# Substitutions in a minibinder against a carrier domain-containing protein

The target is a bacterial carrier domain-containing protein, possibly a single domain of it.

Target sequence: MITRKQSLDLVIQRLGSLALELGKPALLNADESTHLFGDAAHLDSIGLVTLIADLEQDIFNQFGKRVTLADEKAMSRLTSPFRRVGLLADYMVEVVNKV

Starting binder: SKKKKIKKLQREFIKKLRKLRKRVKKEKVYLTEEQVAFLIYINAKKMAEENGADFKEVLKSFKQLVEFFKDDLIKGEGGYGDEIFLDVVYNNN

Folding the sequences together gives this model.
Amino acid sequence: MITRKQSLDLVIQRLGSLALELGKPALLNADESTHLFGDAAHLDSIGLVTLIADLEQDIFNQFGKRVTLADEKAMSRLTSPFRRVGLLADYMVEVVNKV
Amino acid sequence: SKKKKIKKLQREFIKKLRKLRKRVKKEKVYLTEEQVAFLIYINAKKMAEENGADFKEVLKSFKQLVEFFKDDLIKGEGGYGDEIFLDVVYNNN
Repeated sequence: MITRKQSLDLVIQRLGSLALELGKPALLNADESTHLFGDAAHLDSIGLVTLIADLEQDIFNQFGKRVTLADEKAMSRLTSPFRRVGLLADYMVEVVNKV
Repeated sequence: SKKKKIKKLQREFIKKLRKLRKRVKKEKVYLTEEQVAFLIYINAKKMAEENGADFKEVLKSFKQLVEFFKDDLIKGEGGYGDEIFLDVVYNNN
């Protein structure tokens, strides 16, 4: 089981690590409302796929669960869970805790 | 060898990217950044698992390949390429 606080902390921590790698210092100060992609976004497709893969590894390392965040179910949602930090954190709680 | 497996998968993924580029240009229906991210991830994971290759190494390679194609696949917000995206992503080839 993962709490929302744990999930949010994972996303923020990973974004901080990527900020230096991607040259996007705004990611160091991410919060629930931070945009992940879109016109004003901090990530392009390469950055987004890197974040997703790293988060799946982080979840496995910390909780021993192998989850898939980037699948058709994620893409079919009315609002993409990858649009904002808070939405992604909520989605990760849903995916990790479901089984 | 591990290098041979990666190069084989690179060639297979390049073929998919070329088909996708042709279809996108023909139909003038472009992908979003998110769809391209999922394209990379899903294909890397599927092909690595099917061929016993290391997912992280395949992912690294596929990210580099897509950099070469993505300006042809994405324009503006995109978003009308859902059918093309699903066909390419869930194709068994």

Every structure and binding outcome below comes from computation, and none has been measured.

## Variant 1: E34S+A37L

Once E34S+A37L is made, the binder is predicted to grip the target far more loosely than the starting design, our first incumbent. In that design, binder Glu34 lies against target Phe37 and Leu48 and hydrogen-bonds to Ser80. Binder Ala37, also on helix 2, nestles against target Ser45, Leu48 and Val49. The variant has no reliable bound structure, so crowding by leucine and loss of the hydrogen bond are only plausible causes.

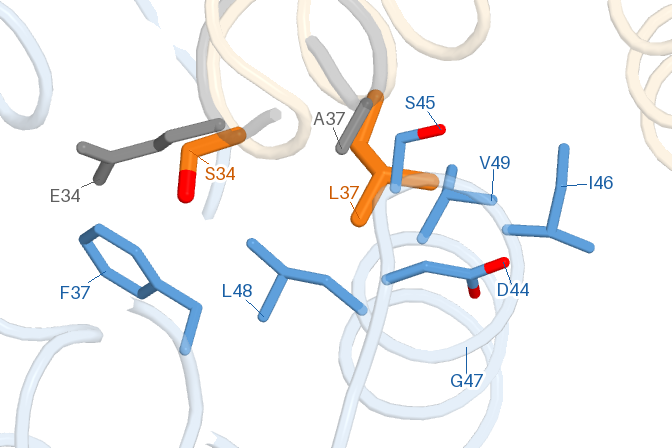
E34S+A37L overlaid on the incumbent's pose near target Phe37, Ser45, Leu48 and Val49, with old side chains gray, new ones orange and target residues blue. In every panel, a dashed line is a polar contact in that particular model; some don't hold up in repeat predictions, and the text doesn't count them.

## Variant 2: F55Y+E67F

In the presence of F55Y+E67F, predicted binding appears essentially unaffected, and the incumbent stays. Both positions are on binder helix 3. Tyr55 just grazes target Ala53, where Phe55 had no lasting contact. Phe67 gives up the contact Glu67 made with target Ile46, and binder Phe38 loses target Ala74. Neither new ring finds much surface to cover.

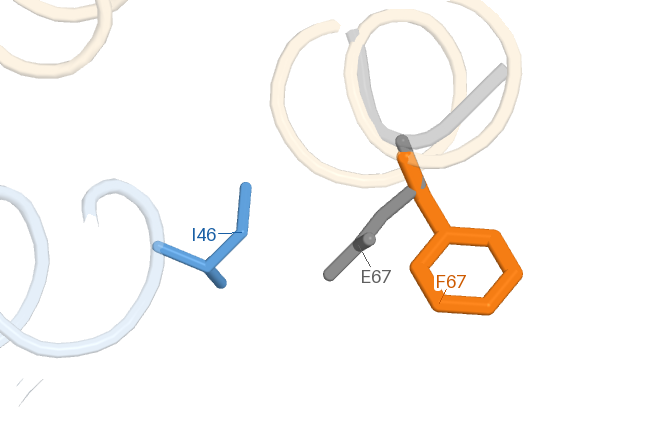
E67F beside target Ile46.

## Variant 3: K45A+L59V

K45A+L59V yields a much looser binder in the prediction. In the incumbent, Lys45 on helix 2 hydrogen-bonds to target Thr68, while Leu59 on helix 3 only brushes target Val49 and Ala53. Alanine cannot supply that bond, and valine is less comfortable in a helix than leucine. Either could matter, but the variant cannot be placed on the target with confidence.

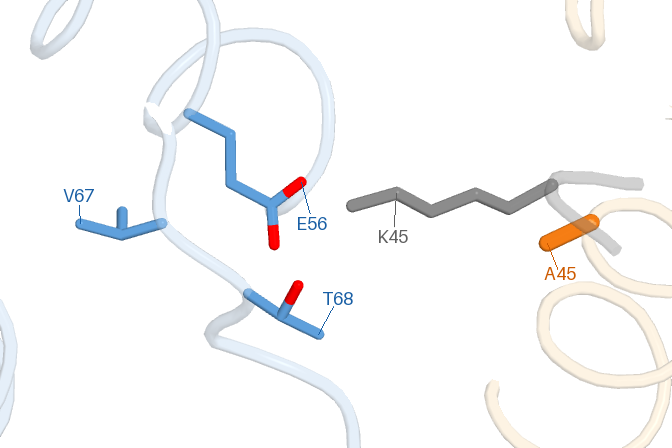
K45A overlaid on the incumbent's pose near target Glu56, Val67 and Thr68.

## Variant 4: Y41R+K63Q

As modelled, Y41R+K63Q renders the binder far less sticky, with no dependable binding mode. The incumbent's Tyr41, on helix 2, covers target Val49, Ile52 and Ala70 and hydrogen-bonds to target Glu56. Its Lys63, on helix 3, runs along target Ile46 and Val49 and bonds to Thr50. Arginine could in principle pair with the glutamate, but it probably replaces the ring poorly on such a nonpolar patch.

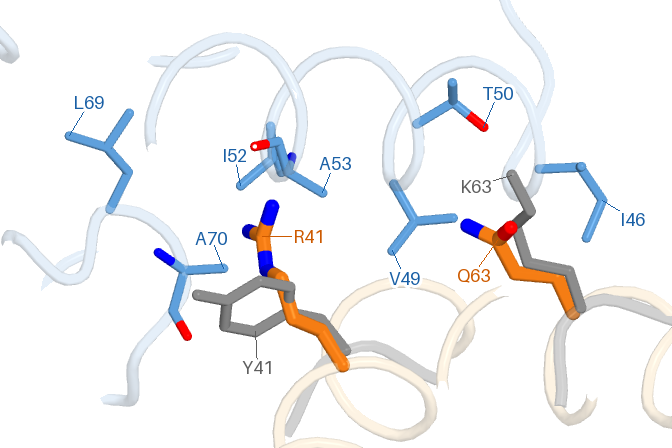
Y41R+K63Q overlaid on the incumbent's pose near target Ile46, Val49, Thr50, Ile52 and Ala70.

## Variant 5: Q35E+A37R

If Q35E+A37R is made, binding is expected to be much poorer. Binder Gln35, on helix 2, only skims target Met75, whereas binder Ala37 sits close against target Ser45, Leu48 and Val49. A long, charged arginine in a space occupied by a methyl group is the likelier problem, though no trustworthy complex emerges to confirm it.

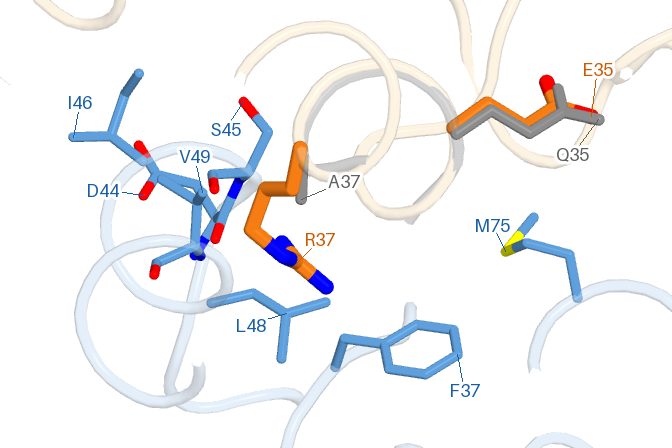
Q35E+A37R overlaid on the incumbent's pose near target Ser45, Leu48, Val49 and Met75.

## Variant 6: A37S+L59Y+F85L

The computed verdict on A37S+L59Y+F85L is strongly unfavorable. Serine brings a hydroxyl to the binder site facing target Leu48 and Val49. Tyrosine adds bulk where binder Leu59 scarcely reached the target, and leucine replaces the helix 4 ring, Phe85, that rested on target Met75. With no settled pose, these effects cannot be separated.

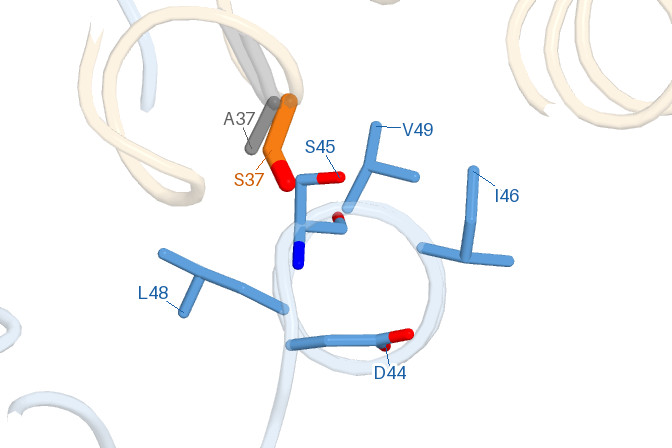
A37S overlaid on the incumbent's pose near target Ser45, Leu48 and Val49.

## Variant 7: F38W+L86K

Once F38W+L86K is made, the predicted grip is looser than the incumbent's. On binder helix 2, Trp38 meets the same target residues as Phe38 did: Ala70, Asp71, Ala74, Met75 and Phe82. On helix 4, Lys86 gains a contact with target Glu72 that leucine lacked. However, binder Glu33, Glu34 and Ala37 lose their packing against target Ser45, Leu48 and Val49, respectively. The larger ring may be levering that end of helix 2 away.

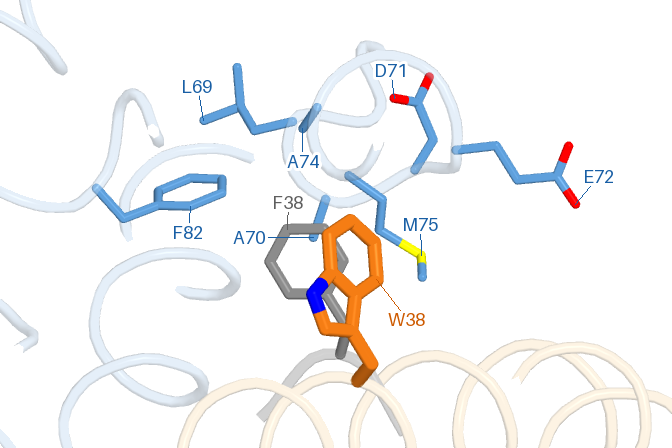
F38W among target Ala70, Asp71, Ala74, Met75 and Phe82.

## Variant 8: A37Y+I40W

With A37Y+I40W present, modelled binding appears greatly diminished. Binder Ala37 and Ile40 sit a turn apart on helix 2, and both touch target Val49. Two large aromatics there probably keep the helix from seating, although the variant gives no credible bound arrangement to inspect.

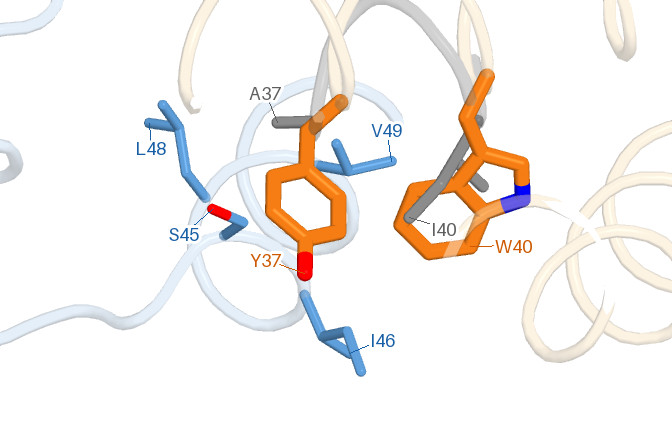
A37Y+I40W with target Ser45, Ile46, Leu48 and Val49.

## Variant 9: E33T+E77V

E33T+E77V is predicted to yield a far looser binder, with uncertain placement. The incumbent's Glu33, on helix 2, contacts target Asp44 and hydrogen-bonds to both the backbone and side chain of target Ser45. Threonine may be too short to do the same. Replacing the binder's loop residue Glu77 removes a negative charge near target Asp39, but any relief from that repulsion fails to rescue the pair.

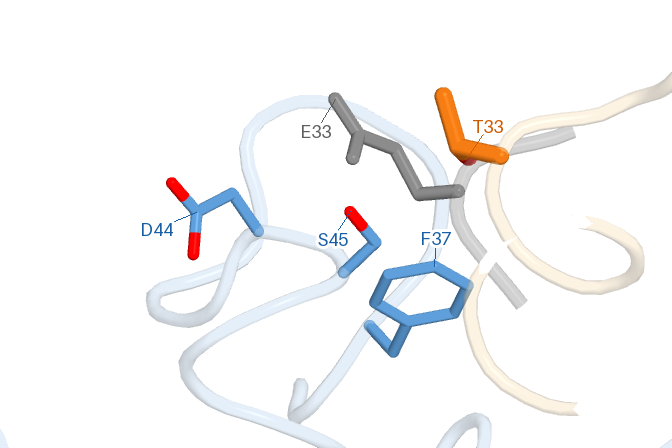
E33T with target Phe37, Asp44 and Ser45.

## Variant 10: Q35E+K63L+Y90F

In the model, Q35E+K63L+Y90F leaves the binder about as sticky as before, so it is not kept. Binder Leu63 retains the contacts with target Ile46 and Val49 but drops the bond to Thr50, suggesting that lysine's hydrocarbon stretch does much of the work here. On helix 4, Phe90 trades tyrosine's hydrogen bond to the target Glu72 backbone for broader contact across Asp71, Glu72 and Met75. Binder Glu35 has no stable partner, and binder Phe38 gains contacts while Glu33 and Glu34 lose some. These changes may simply cancel.

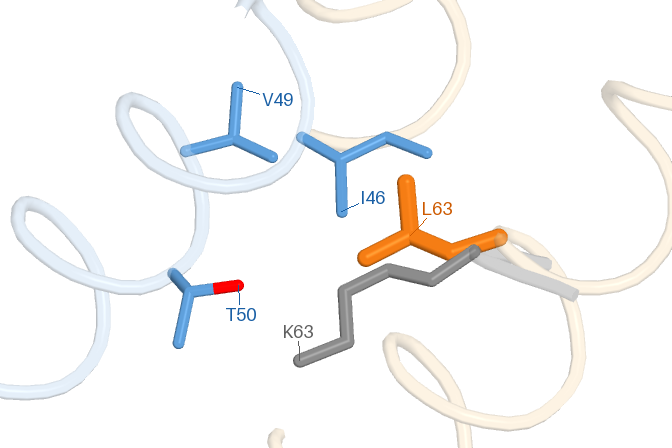
K63L with target Ile46, Val49 and Thr50.

## Variant 11: A53L+E67A

If A53L+E67A is made, binding is expected to be better, and this variant becomes the incumbent. Binder position 53, in a loop, makes no persistent target contact as either alanine or leucine. Binder Ala67 loses the glutamate's contact with target Ile46. The contacts do not explain the gain. Alanine might stabilize helix 3, or leucine might improve the binder's own packing.

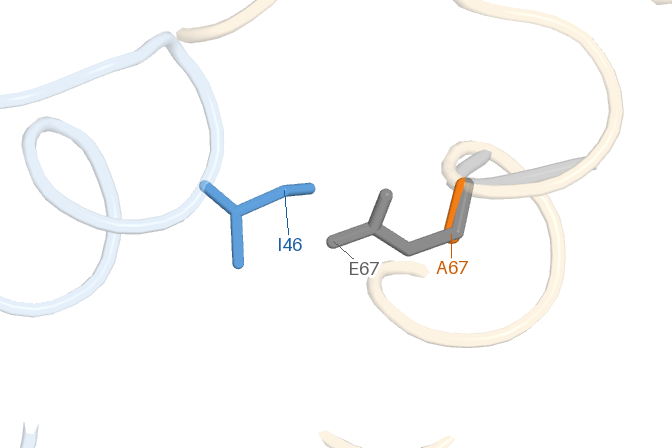
E67A beside target Ile46.

## Variant 12: E34D+F38R+K63Q

For E34D+F38R+K63Q, the prediction is heavily unfavorable against the new incumbent. The binder's shorter Asp34 keeps target Phe37 but loses Leu48 and the bond to Ser80. Binder Arg38 holds only target Met75, giving up Ala70, Ala74 and Phe82, as one might expect of a charge on a mostly nonpolar surface. Binder Ala37 also comes off target Leu48 and Val49. Binder Gln63 preserves the lysine's contacts and adds a bond to the target Ile46 backbone, making it the least likely culprit.

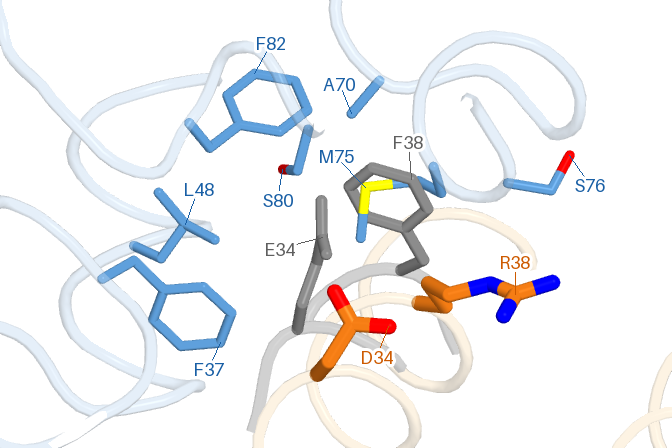
E34D and F38R with target Phe37, Leu48, Ala70, Met75, Ser80 and Phe82.

## Variant 13: I40V+K63P+K70R

Once I40V+K63P+K70R is made, the binder is computed to hold on far more loosely. Its Val40 no longer reaches target Val49, and its Pro63 keeps only target Ile46. Its Arg70, though still positive, does not reproduce the salt bridge from Lys70 to target Asp44. Binder Glu33 also loses much of its hold on target Asp44 and Ser45. Proline lacks a backbone NH and may distort helix 3, which could spread the damage.

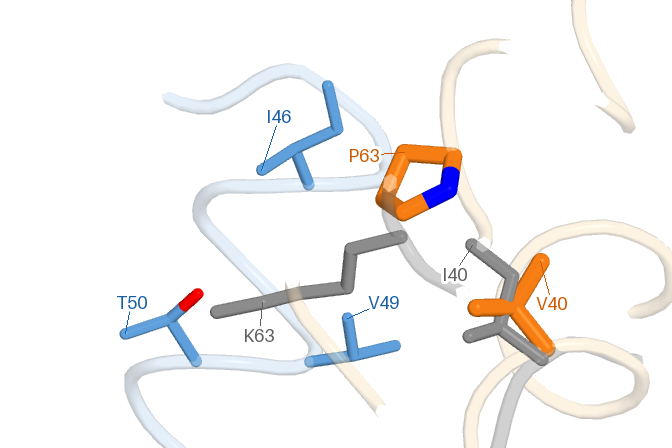
I40V and K63P with target Ile46, Val49 and Thr50.

## Variant 14: K56M+L86R

In the presence of K56M+L86R, predicted binding appears enhanced, and both substitutions join the incumbent. On binder helix 3, Met56 keeps the lysine's contact with target Ala53 but forfeits its salt bridge to Asp54. Binder Arg86, like the leucine before it, has no consistent target partner. No new contact accounts for the improvement. Methionine may suit the target's small nonpolar alanine better, and exposed salt bridges often contribute little.

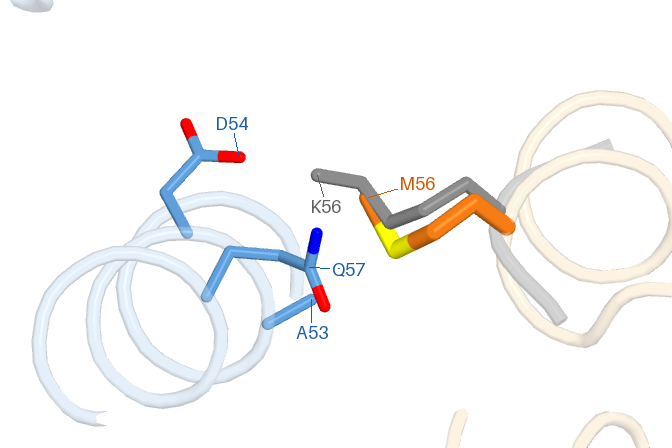
K56M with target Ala53, Asp54 and Gln57.

## Variant 15: E34Q+I40D

E34Q+I40D, applied to this incumbent, yields a much looser predicted binder. Binder Gln34 still bonds to target Ser80, but shifts from target Phe37 and Leu48 to Met75 and Phe82. Binder Asp40 hardly reaches target Val49, and binder Glu33 loses its hydrogen bonds to target Ser45. Extra packing by binder Gln35 and Phe38 does not compensate. A carboxylate facing valine is a poor match and may help displace helix 2.

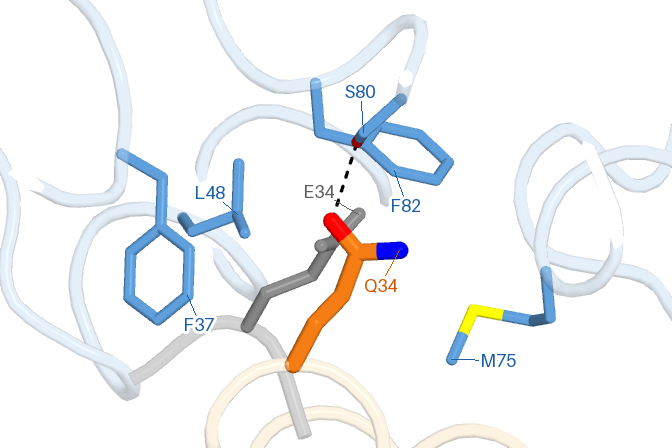
E34Q with target Phe37, Leu48, Met75, Ser80 and Phe82.

## Variant 16: L39F+V66A+Y90W

As modelled, L39F+V66A+Y90W renders the binder stickier, and all three substitutions are carried forward. The incumbent's Tyr90 touched only target Glu72, whereas Trp90 spreads over target Asp71, Glu72 and Met75. Binder position 39, on helix 2, stays out of contact. On helix 3, Ala66 retains just a trace of valine's contact with target Ile46, and binder Glu33 loses its bond to the target Ser45 side chain. The broad indole is the most visible explanation, but it is not tested alone.

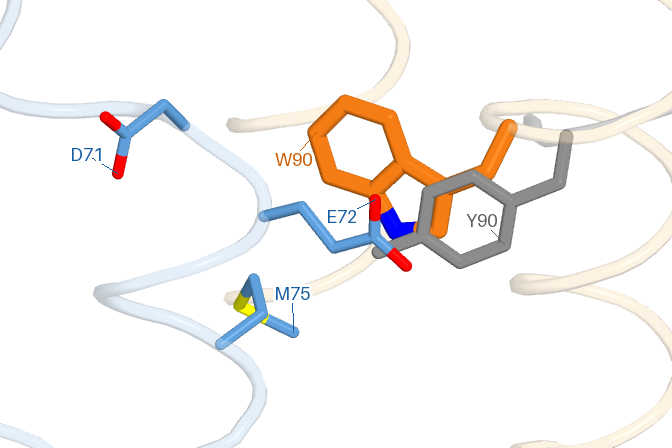
Y90W with target Asp71, Glu72 and Met75.

## Variant 17: Q35E+M56L+W90S

If Q35E+M56L+W90S is made, binding is expected to be poorer. Binder Ser90 loses the whole patch that tryptophan covered. Binder Leu56 only brushes target Ala53 and Gln57, where methionine lay against the alanine, and binder Glu35 loses a faint contact with target Met75. Since Q35E also appears in a neutral variant, the lost packing at binder positions 90 and 56 seems the likelier cause.

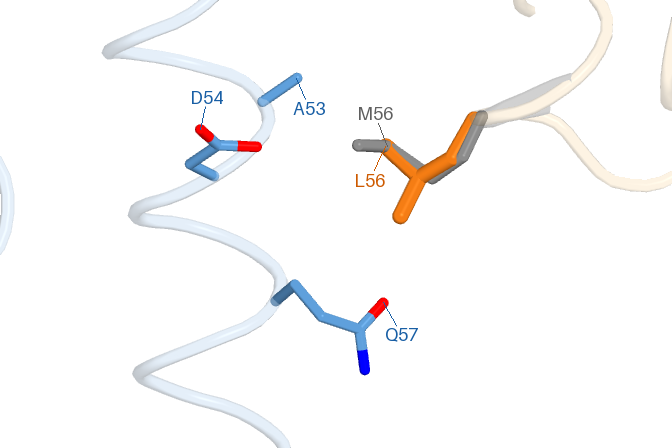
M56L with target Ala53, Asp54 and Gln57.

## Variant 18: F38R+Y41N+K70L

F38R+Y41N+K70L comes out strongly unfavorable in the prediction, with no convincing complex. It removes both of the binder's central rings, Phe38 and Tyr41, which together cover a target surface including Val49, Ile52, Ala70, Met75 and Phe82. Arginine and asparagine are probably too polar to stand in for them. Leucine also cannot replace the salt bridge between binder Lys70 and target Asp44.

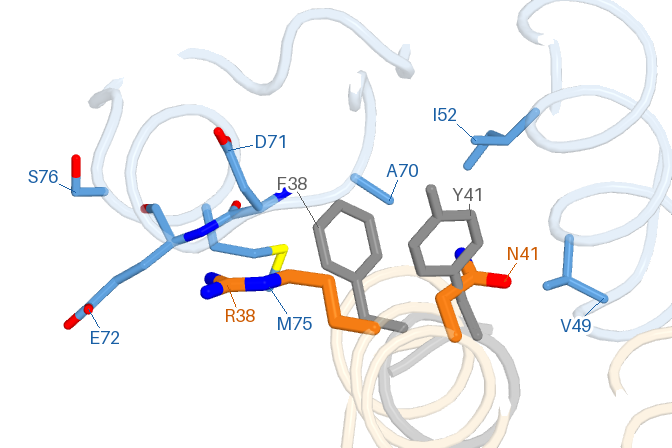
F38R and Y41N overlaid on the incumbent's pose near target Val49, Ile52, Ala70 and Met75.

## The final design and what this target wants

The best design is variant 16, which carries L39F+A53L+K56M+V66A+E67A+L86R+Y90W. It is predicted to bind far better than the start, with a confidently modelled interface.

Final binder: SKKKKIKKLQREFIKKLRKLRKRVKKEKVYLTEEQVAFFIYINAKKMAEENGLDFMEVLKSFKQLAAFFKDDLIKGEGGYGDEIFRDVVWNNN

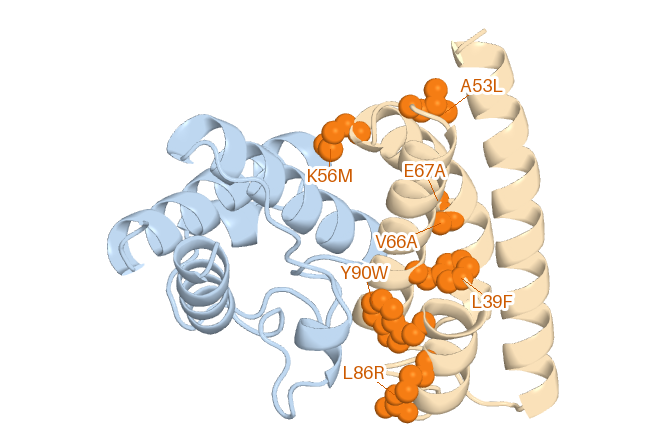
The whole final complex, with the target pale blue, the binder pale orange and side chains that differ from the start as orange spheres.

The predictions favor keeping the contact face of binder helix 2 intact. That means aromatic Phe38 against target Ala74, Met75 and Phe82, and Tyr41 across target Val49 and Ile52 with its hydroxyl reaching Glu56. It also means a tiny Ala37 and a nonpolar Ile40 beside target Val49. Binder Glu33 and Glu34 supply long hydrogen-bond acceptors for target Ser45 and Ser80.

Around that core, the predictions favor a binder side chain at 63 with enough hydrocarbon to cover target Ile46 and Val49, Lys70 opposite target Asp44, and Met56 against target Ala53. On helix 4, the favored design has Phe85 and a broad Trp90 near target Met75.

The binder changes they disfavor are added bulk or polarity at 37, charged or small polar residues at 38, 40 and 41, shorter side chains at 33 and 34, proline in helix 3, and serine at 90. Every variant combines substitutions, so each of these preferences is an inference.